Mutating a minibinder against a DUF1840 domain-containing protein

The target is a DUF1840 domain-containing protein: MITFKSKAAQDLDVLKDFAVYVLGLVGKQLGERGVITSDELDGAIAKLEDAVSQAKQARAEHAGHFHEDEPDHAHHEVPPSLAQRVAPFLTMLREAKAQNADIHWGF

The starting binder is: SEEEFEGLKREARSVIEQIRRKLGLSDEQYNALMNFVRKVKDYDKLKMFILYLDDVLNNPSEDTLRKALDYIARVSQ

Co-folded model of the target and the binder:
């Protein structure tokens, strides 16, 4: 369990694999502890938004090979989109940016 | 606690020595970083400083080192 912390936001607790994944999208390594500095927040937000946009576009292109009507079957759950998966972290980045605060973990 | 704070100072100095050994530092850069550790009285400033130093080790570049040096200039006021 990794806790992202900022003076500008509530703590965000995530699984280690998710922390590695989302930090990789913004160009950071997890390490035992670390920081996304306030100067890096605009770039991190832009990279995460770009990854979400690319995933949404890829999903739409793939969906063009399927029937437009989805079956109404309760046996299969749709996996969460990248946008849904990263939403709490993206919110934290935006809150930190609004206050020019760092985000850190491992302390 | 005072013990916890002194422990963080020892850790910060250790990370600065690792940076010097692995990446190199000018005497001026080394002295600036070490002087901050000596003078700092704010627990949270010291913790954040350690995180900036770790970023230098984990993501070595002129940019990460510059950010650590800029940090001490900003928060020494």
């Amino acid at each position: 369990m990794i806790t992202f912390k900022s003076k500008a936001a509530q703590d965000l607790d995530v699984l280690k694999d998710f922390a590695v994944y989302v930090l990789g999208l913004v160009g950071k390594q997890l390490g035992e502890r670390g920081v996304i500095t306030s100067d890096e927040l605009d770039g991190a937000i832009a990279k995460l938004e770009d990854a979400v946009s690319q995933a949404k576009q890829a999903r739409a292109e793939h969906a063009g090979h399927f029937h437009e009507d989805e079956p109404d079957h309760a046996h299969h759950e749709v996996p969460p989109s990248l946008a849904q998966r990263v939403a709490p972290f993206l919110t934290m980045l935006r809150e930190a940016k609004a206050q020019n605060a760092d985000i850190h973990w491992g302390f | 606690s005072e013990e916890e704070f002194e422990g963080l100072k020892r850790e910060a100095r250790s990370v600065i020595e690792q940076i010097r050994r692995k990446l190199g530092l000018s005497d001026e850069q080394y002295n600036a970083l070490m002087n901050f550790v000596r003078k700092v009285k704010d627990y949270d400033k010291l913790k954040m400083f350690i995180l900036y130093l770790d970023d230098v080790l984990n993501n070595p570049s002129e940019d990460t080192l510059r950010k650590a040096l800029d940090y001490i200039a900003r928060v020494s006021q």

Every structure and binding outcome here comes from computation, and none from experiment.

True or false: compared with the starting design, E11D, Y52S and D55Q together change binding very little?

Prediction: False; binding deteriorates sharply. In the starting binder, Glu11 forms a salt bridge with the target's Arg33, Tyr52 hydrogen-bonds to its Asp102, and Asp55 pairs with its Lys28. Shortening the first two side chains and neutralizing the third could weaken all these links, but the mutant has no reliable placement in which to check.

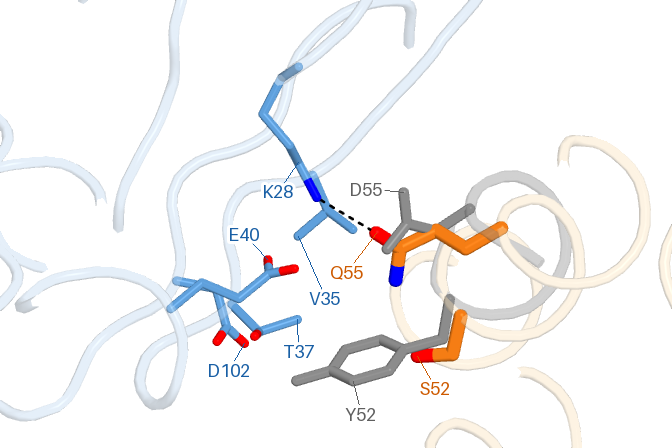
D55Q and Y52S, with old side chains in gray, new ones in orange, and target Lys28, Val35, Thr37, Glu40 and Asp102 in blue. Dashes in these pictures mark polar contacts in a single prediction; the text counts only contacts that most of the models share.

Where does a mutant with K47H, I50T and D54N land relative to the starting design?

Prediction: Far below it. On the binder's third helix, Lys47 and Ile50 originally rest against target Phe107, while Asp54 pairs with target Arg33. The mutant finds no convincing binding position, perhaps because it gives up both nonpolar surface and charge.

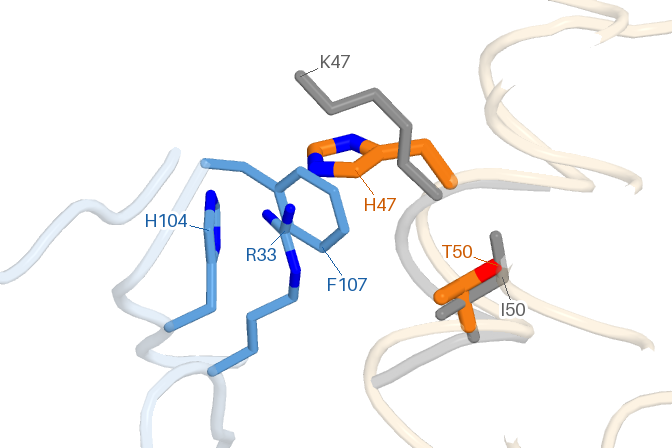
K47H and I50T beside target Arg33, His104 and Phe107.

True or false: relative to the starting design, K47R, L51Y and D54Y would favor binding?

Prediction: True. Binder Arg47 keeps the contact with target Phe107. Tyr51, like the leucine before it, lies against target Val35, His104 and Phe107, and it adds a hydrogen bond to His104. Tyr54 trades the salt bridge to target Arg33 for packing against Glu32 and Arg33, with a hydrogen bond to Glu32. Elsewhere, binder Asn59 gains contacts with target Lys28 and Gln29, while Met48 and Tyr52 loosen from target Asp102. Tyrosine's broad ring and polar tip plausibly suit this partly polar surface. All three mutations carry forward in the best design so far.

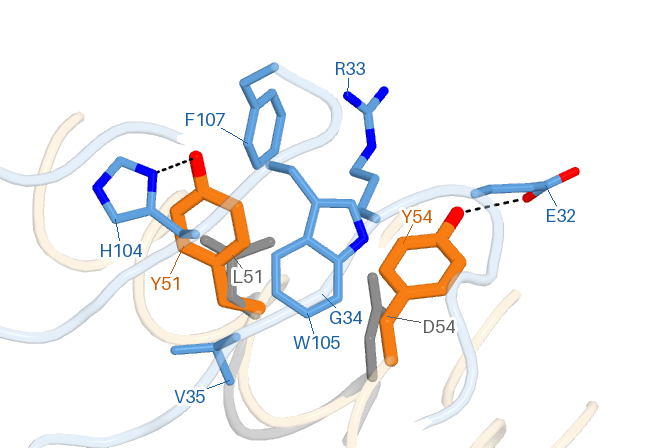
L51Y and D54Y among target Glu32, Arg33, Val35, His104 and Phe107.

Is the combination of I50M, Y51L and N58D deleterious to binding?

Prediction: Yes, severely. Beforehand, binder Ile50 touches target Phe107, Tyr51 hydrogen-bonds to target His104, and Asn58 only grazes the target loop around Glu32. Afterward, no dependable complex emerges. Leucine cannot make that hydrogen bond, and aspartate may be repelled by Glu32, but the effects cannot be separated.

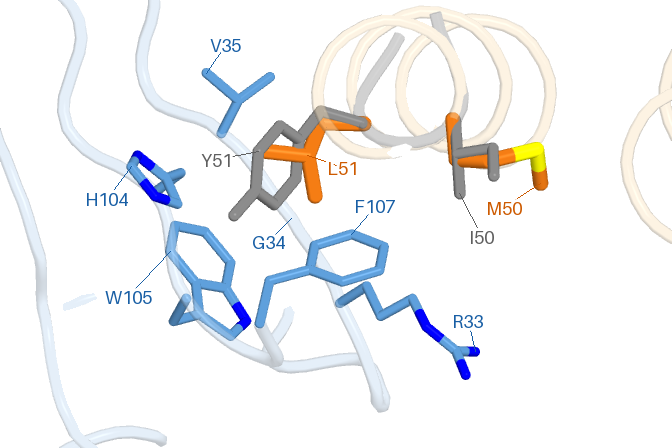
Y51L and I50M with target Arg33, Val35, His104 and Phe107.

Is the V56A mutant an improvement over the best design so far?

Prediction: Yes, an improvement. Neither valine nor alanine at this third-helix position keeps a lasting contact with the target, so the effect is probably indirect. Binder Tyr51 gains packing against target Gly34, and binder Asp63 is no longer near the like charge of target Glu40. A smaller side chain may let the helices settle differently. V56A is kept.

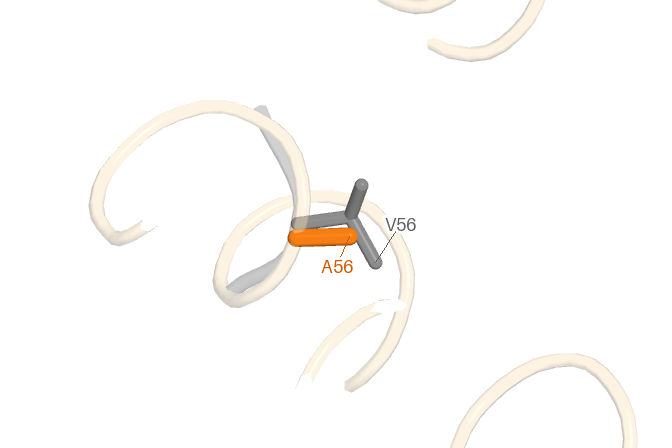
V56A, with no target residue near enough to be drawn.

True or false: compared with the best design so far, R47Y changes binding very little?

Prediction: False; binding deteriorates greatly. Binder Arg47 lies against target Phe107, whereas the tyrosine mutant cannot be placed with confidence. Pairing two aromatic rings sounds attractive, but this site may need arginine's flexible reach or positive charge.

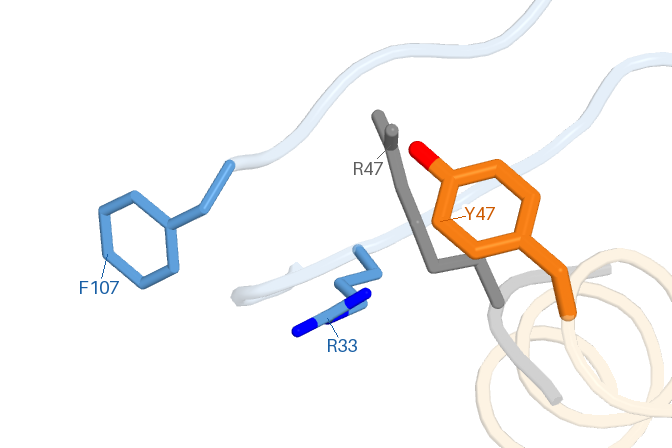
R47Y near target Arg33 and Phe107.

Where does the M48E mutant land relative to the best design so far?

Prediction: Below it. Binder Met48 only brushes target Asp102, yet with glutamate the binder sits differently, and Glu48 skims target Pro79. A negative charge near Asp102 may discourage the earlier arrangement.

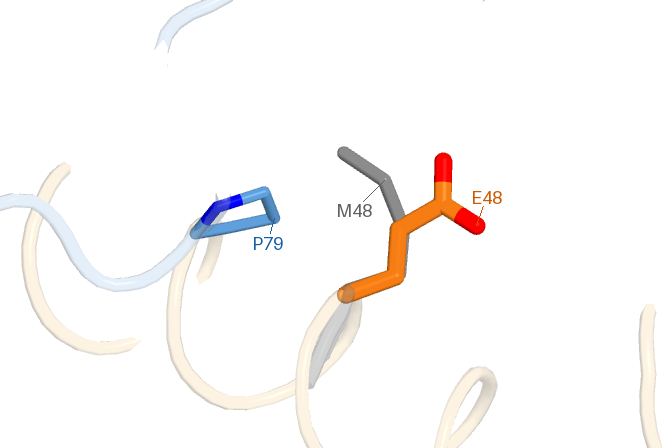
M48E beside target Pro79, with the earlier binder overlaid on the mutant's pose.

True or false: relative to the best design so far, I50V, Y51E and N58Y would favor binding?

Prediction: False; they would strongly disfavor it. Binder Tyr51 spans target Arg33, Gly34, Val35, His104 and Phe107, with Ile50 also on Phe107 and Asn58 at the margin. The mutant's binding position is unresolved. Putting a carboxylate where a ring was closely packed is a likely cause, though the other mutations may contribute.

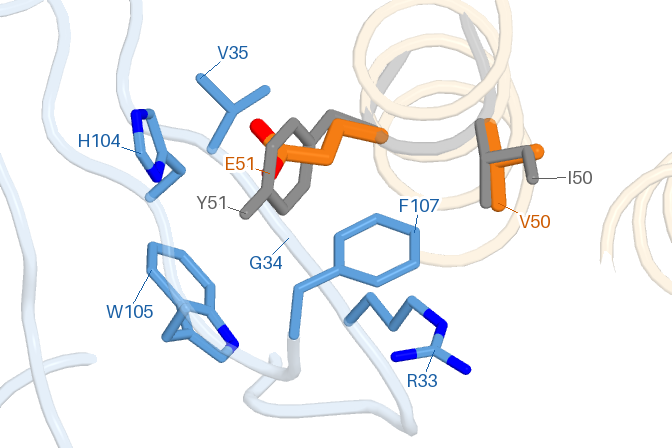
Y51E and I50V laid onto the earlier pose, with target Arg33, Gly34, Val35, His104 and Phe107.

Is R47E deleterious to binding?

Prediction: Yes, highly deleterious. Unlike arginine, Glu47 makes no lasting contact with the target, and binder Leu8, Ile50 and Tyr51 also lose their hold on target Phe107. Because Phe107 ends the target chain shown, its terminal carboxylate might favor a positive neighbor over a negative one.

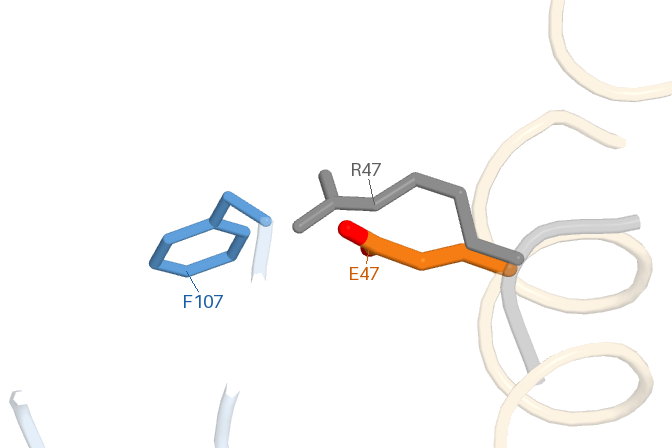
R47E and target Phe107.

Is a mutant with L8I, Y51F and K67Y an improvement over the best design so far?

Prediction: No, it is a long step backward. Binder Ile8 still touches target Phe107. Phe51 lacks the hydrogen bond to target His104 and exchanges contact with Val35 for Trp105. On the binder's fourth helix, Lys67 hydrogen-bonds to target Thr37 and forms salt bridges with Asp39 and Glu40, whereas Tyr67 merely lies against them. Packing alone apparently cannot replace these polar links.

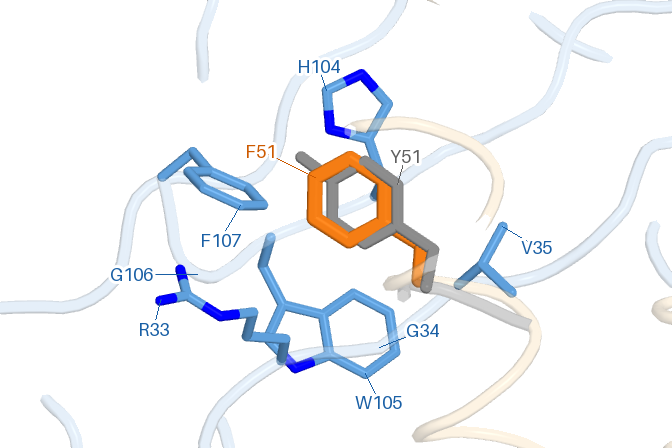
Y51F among target Arg33, Gly34, Val35, His104, Trp105 and Phe107.

True or false: compared with the best design so far, E11L, Y52F and Y54L change binding very little?

Prediction: False; binding falls steeply. Target Arg33 is held by a salt bridge from binder Glu11 and by packing from Tyr54, while Tyr52 makes only glancing contacts. The leucines remove both the charge and the ring beside Arg33, which may be why no trustworthy complex appears.

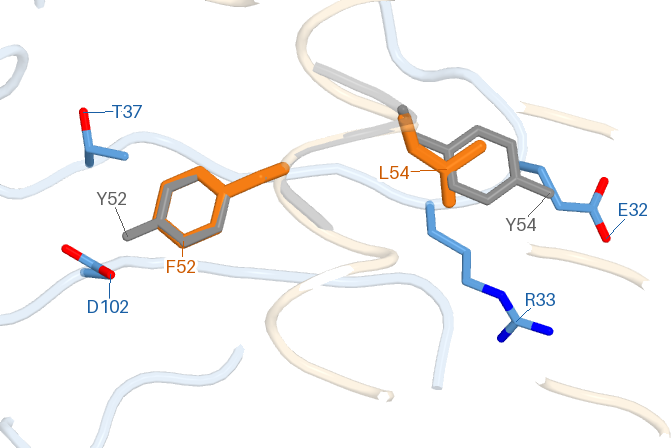
Y54L and Y52F laid onto the earlier pose, with target Glu32, Arg33, Thr37 and Asp102.

Where does the Y54D mutant land relative to the best design so far?

Prediction: Far below it. Aspartate restores the original salt bridge to target Arg33 but loses tyrosine's packing against target Glu32. Binder Glu11 now sits near the like charge of Glu32, and Tyr51 slips off target Gly34. This single mutation suggests that covering the loop with a ring is worth more than another charge pair.

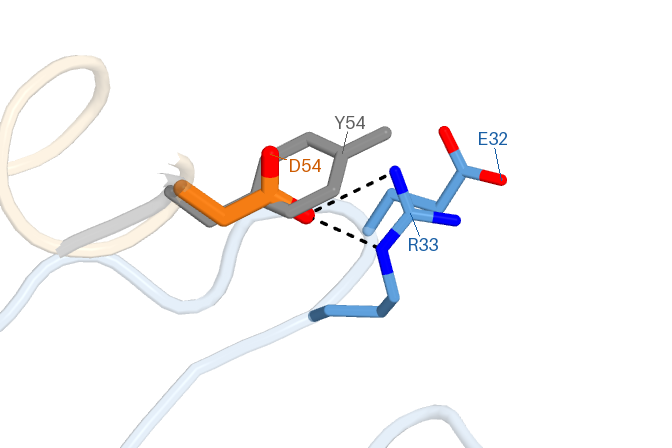
Y54D beside target Glu32 and Arg33.

True or false: relative to the best design so far, R47W would favor binding?

Prediction: False; it would heavily disfavor binding. With tryptophan replacing the arginine that meets target Phe107, the binder has no well-defined position. This echoes R47Y and suggests that a bulky, neutral ring is a poor substitute here.

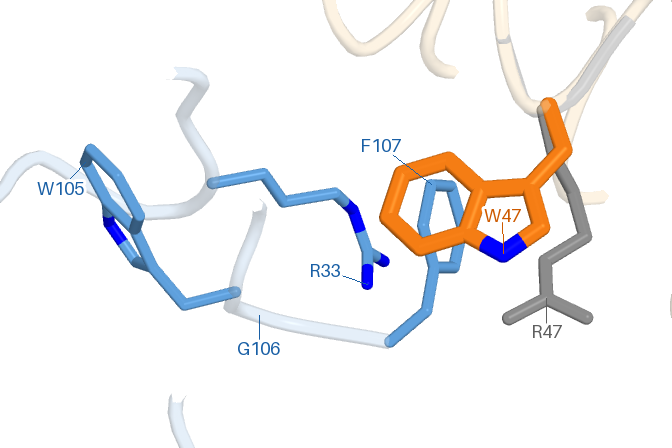
R47W laid onto the earlier pose, with target Arg33, Trp105, Gly106 and Phe107.

Is E11Q deleterious to binding?

Prediction: Yes, very much so. Glutamine is about the size of glutamate but has no charge, so it cannot preserve the salt bridge from the binder's first helix to target Arg33. The whole docking becomes uncertain, which points to the charge as the important feature.

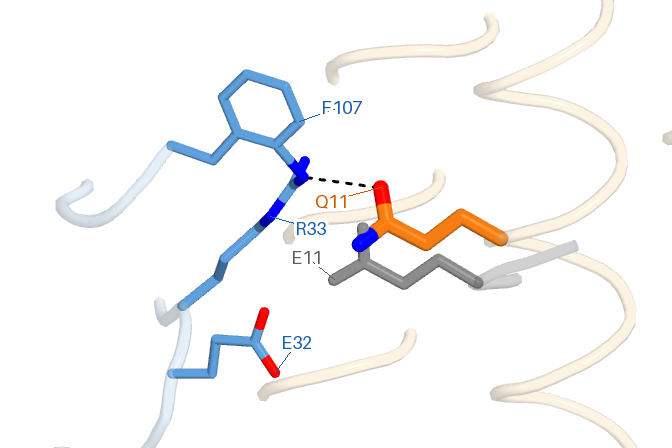
E11Q near target Glu32, Arg33 and Phe107.

Is a mutant with I50L, Y51R and K67E an improvement over the best design so far?

Prediction: No, it is a step backward. The binder shifts position. Its residues 50 and 51 leave target Phe107, with Leu50 meeting target Pro80, and Arg51 meeting Pro79 and making a backbone hydrogen bond with Gln84. Binder Glu67 keeps none of lysine's contacts. In the old arrangement, Arg51 would face target Arg33 and Glu67 would face target Asp39 and Glu40, so repulsion may drive the move.

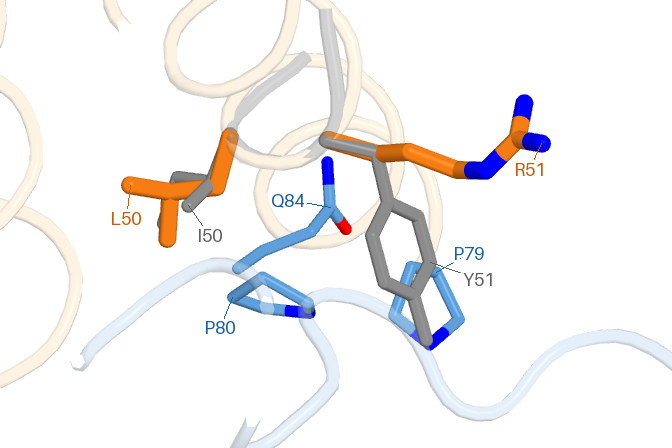
Y51R and I50L by target Pro79, Pro80 and Gln84, with the earlier binder overlaid on the mutant's pose.

True or false: compared with the best design so far, R47K, Y52K and N58S change binding very little?

Prediction: False; binding is much worse. Binder Lys47 still meets target Phe107, positions 52 and 58 remain marginal, and Tyr51 loses contact with target Gly34. These modest changes do not explain so large a drop.

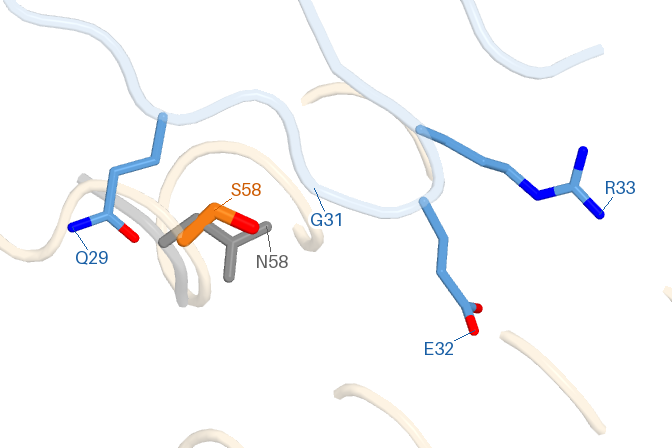
N58S beside target Gln29, Gly31, Glu32 and Arg33.

Where does a mutant with R47E, N58A and N59Y land relative to the best design so far?

Prediction: Far below it. Binder Tyr59 preserves asparagine's packing against target Lys28 and its hydrogen bond to the Gln29 backbone, and Ala58 gives up only faint contacts. Glu47 does touch target Phe107 this time, so the contacts reveal little. The charge reversal is the leading suspect, since R47E fares so poorly alone.

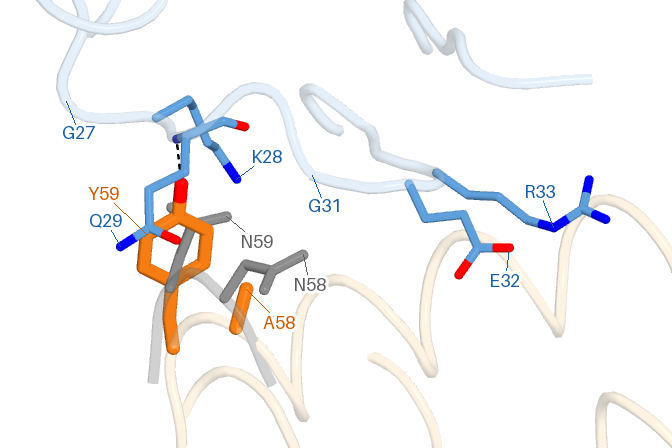
N59Y and N58A along target Lys28, Gln29, Gly31, Glu32 and Arg33.

True or false: relative to the best design so far, F5L, Q18R and D63S would favor binding?

Prediction: True. On the binder's first helix, Gln18 has no lasting target contact, but the longer, positive Arg18 forms a salt bridge with target Glu32. Binder positions 5 and 63 have no stable target partner before or after. The new bridge is the likeliest explanation, although Q18R is not tested alone. All three mutations are kept.

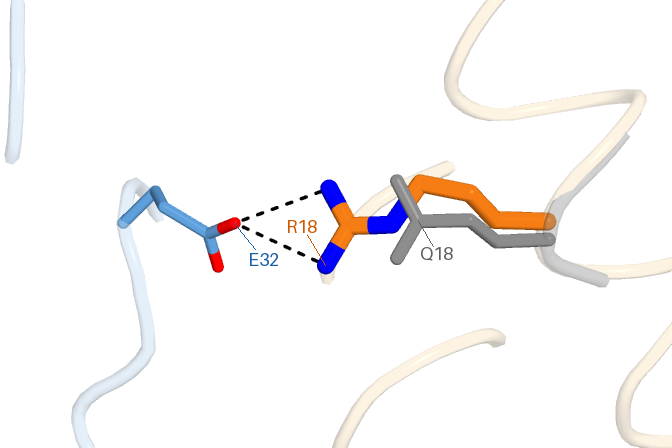
Q18R and target Glu32.

The best design overall carries F5L, Q18R, K47R, L51Y, D54Y, V56A and D63S, and is predicted to bind far better than the start, with a confidently modelled interface: SEEELEGLKREARSVIERIRRKLGLSDEQYNALMNFVRKVKDYDKLRMFIYYLYDALNNPSESTLRKALDYIARVSQ

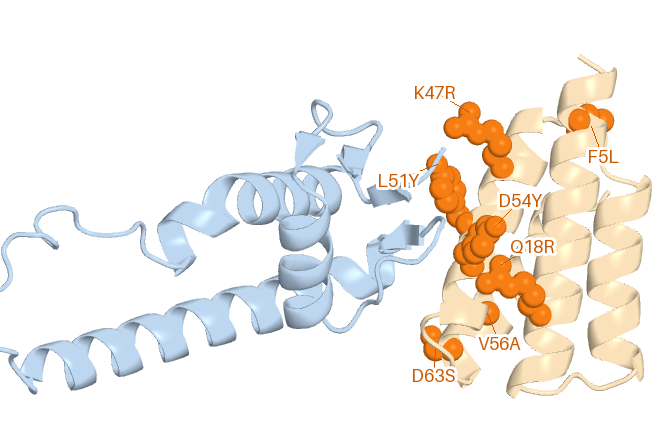
The final complex, with the target pale blue, the binder pale orange, and side chains that differ from the start as orange spheres.

What, then, does this target want from a binder? The predictions favor a central tyrosine at binder position 51, covering target Arg33, Gly34, Val35, His104 and Phe107. They favor surrounding Phe107 with the binder's Arg47 and its nonpolar Leu8 and Ile50. Along the target's Glu32 and Arg33, they prefer a tyrosine at binder position 54, a negative glutamate at 11 and probably a positive arginine at 18. The best design also keeps Lys67 facing target Asp39 and Glu40, and Asp55 and Asn59 facing target Lys28, although none is tested alone. Away from direct contact, alanine is preferred to valine at binder position 56.

The predictions argue against tyrosine, tryptophan or glutamate at binder position 47, glutamate at 48, aspartate at 54 and loss of the charge at 11. Every mutant that replaces Ile50 or Tyr51 is also predicted to bind worse, though always in company with other mutations.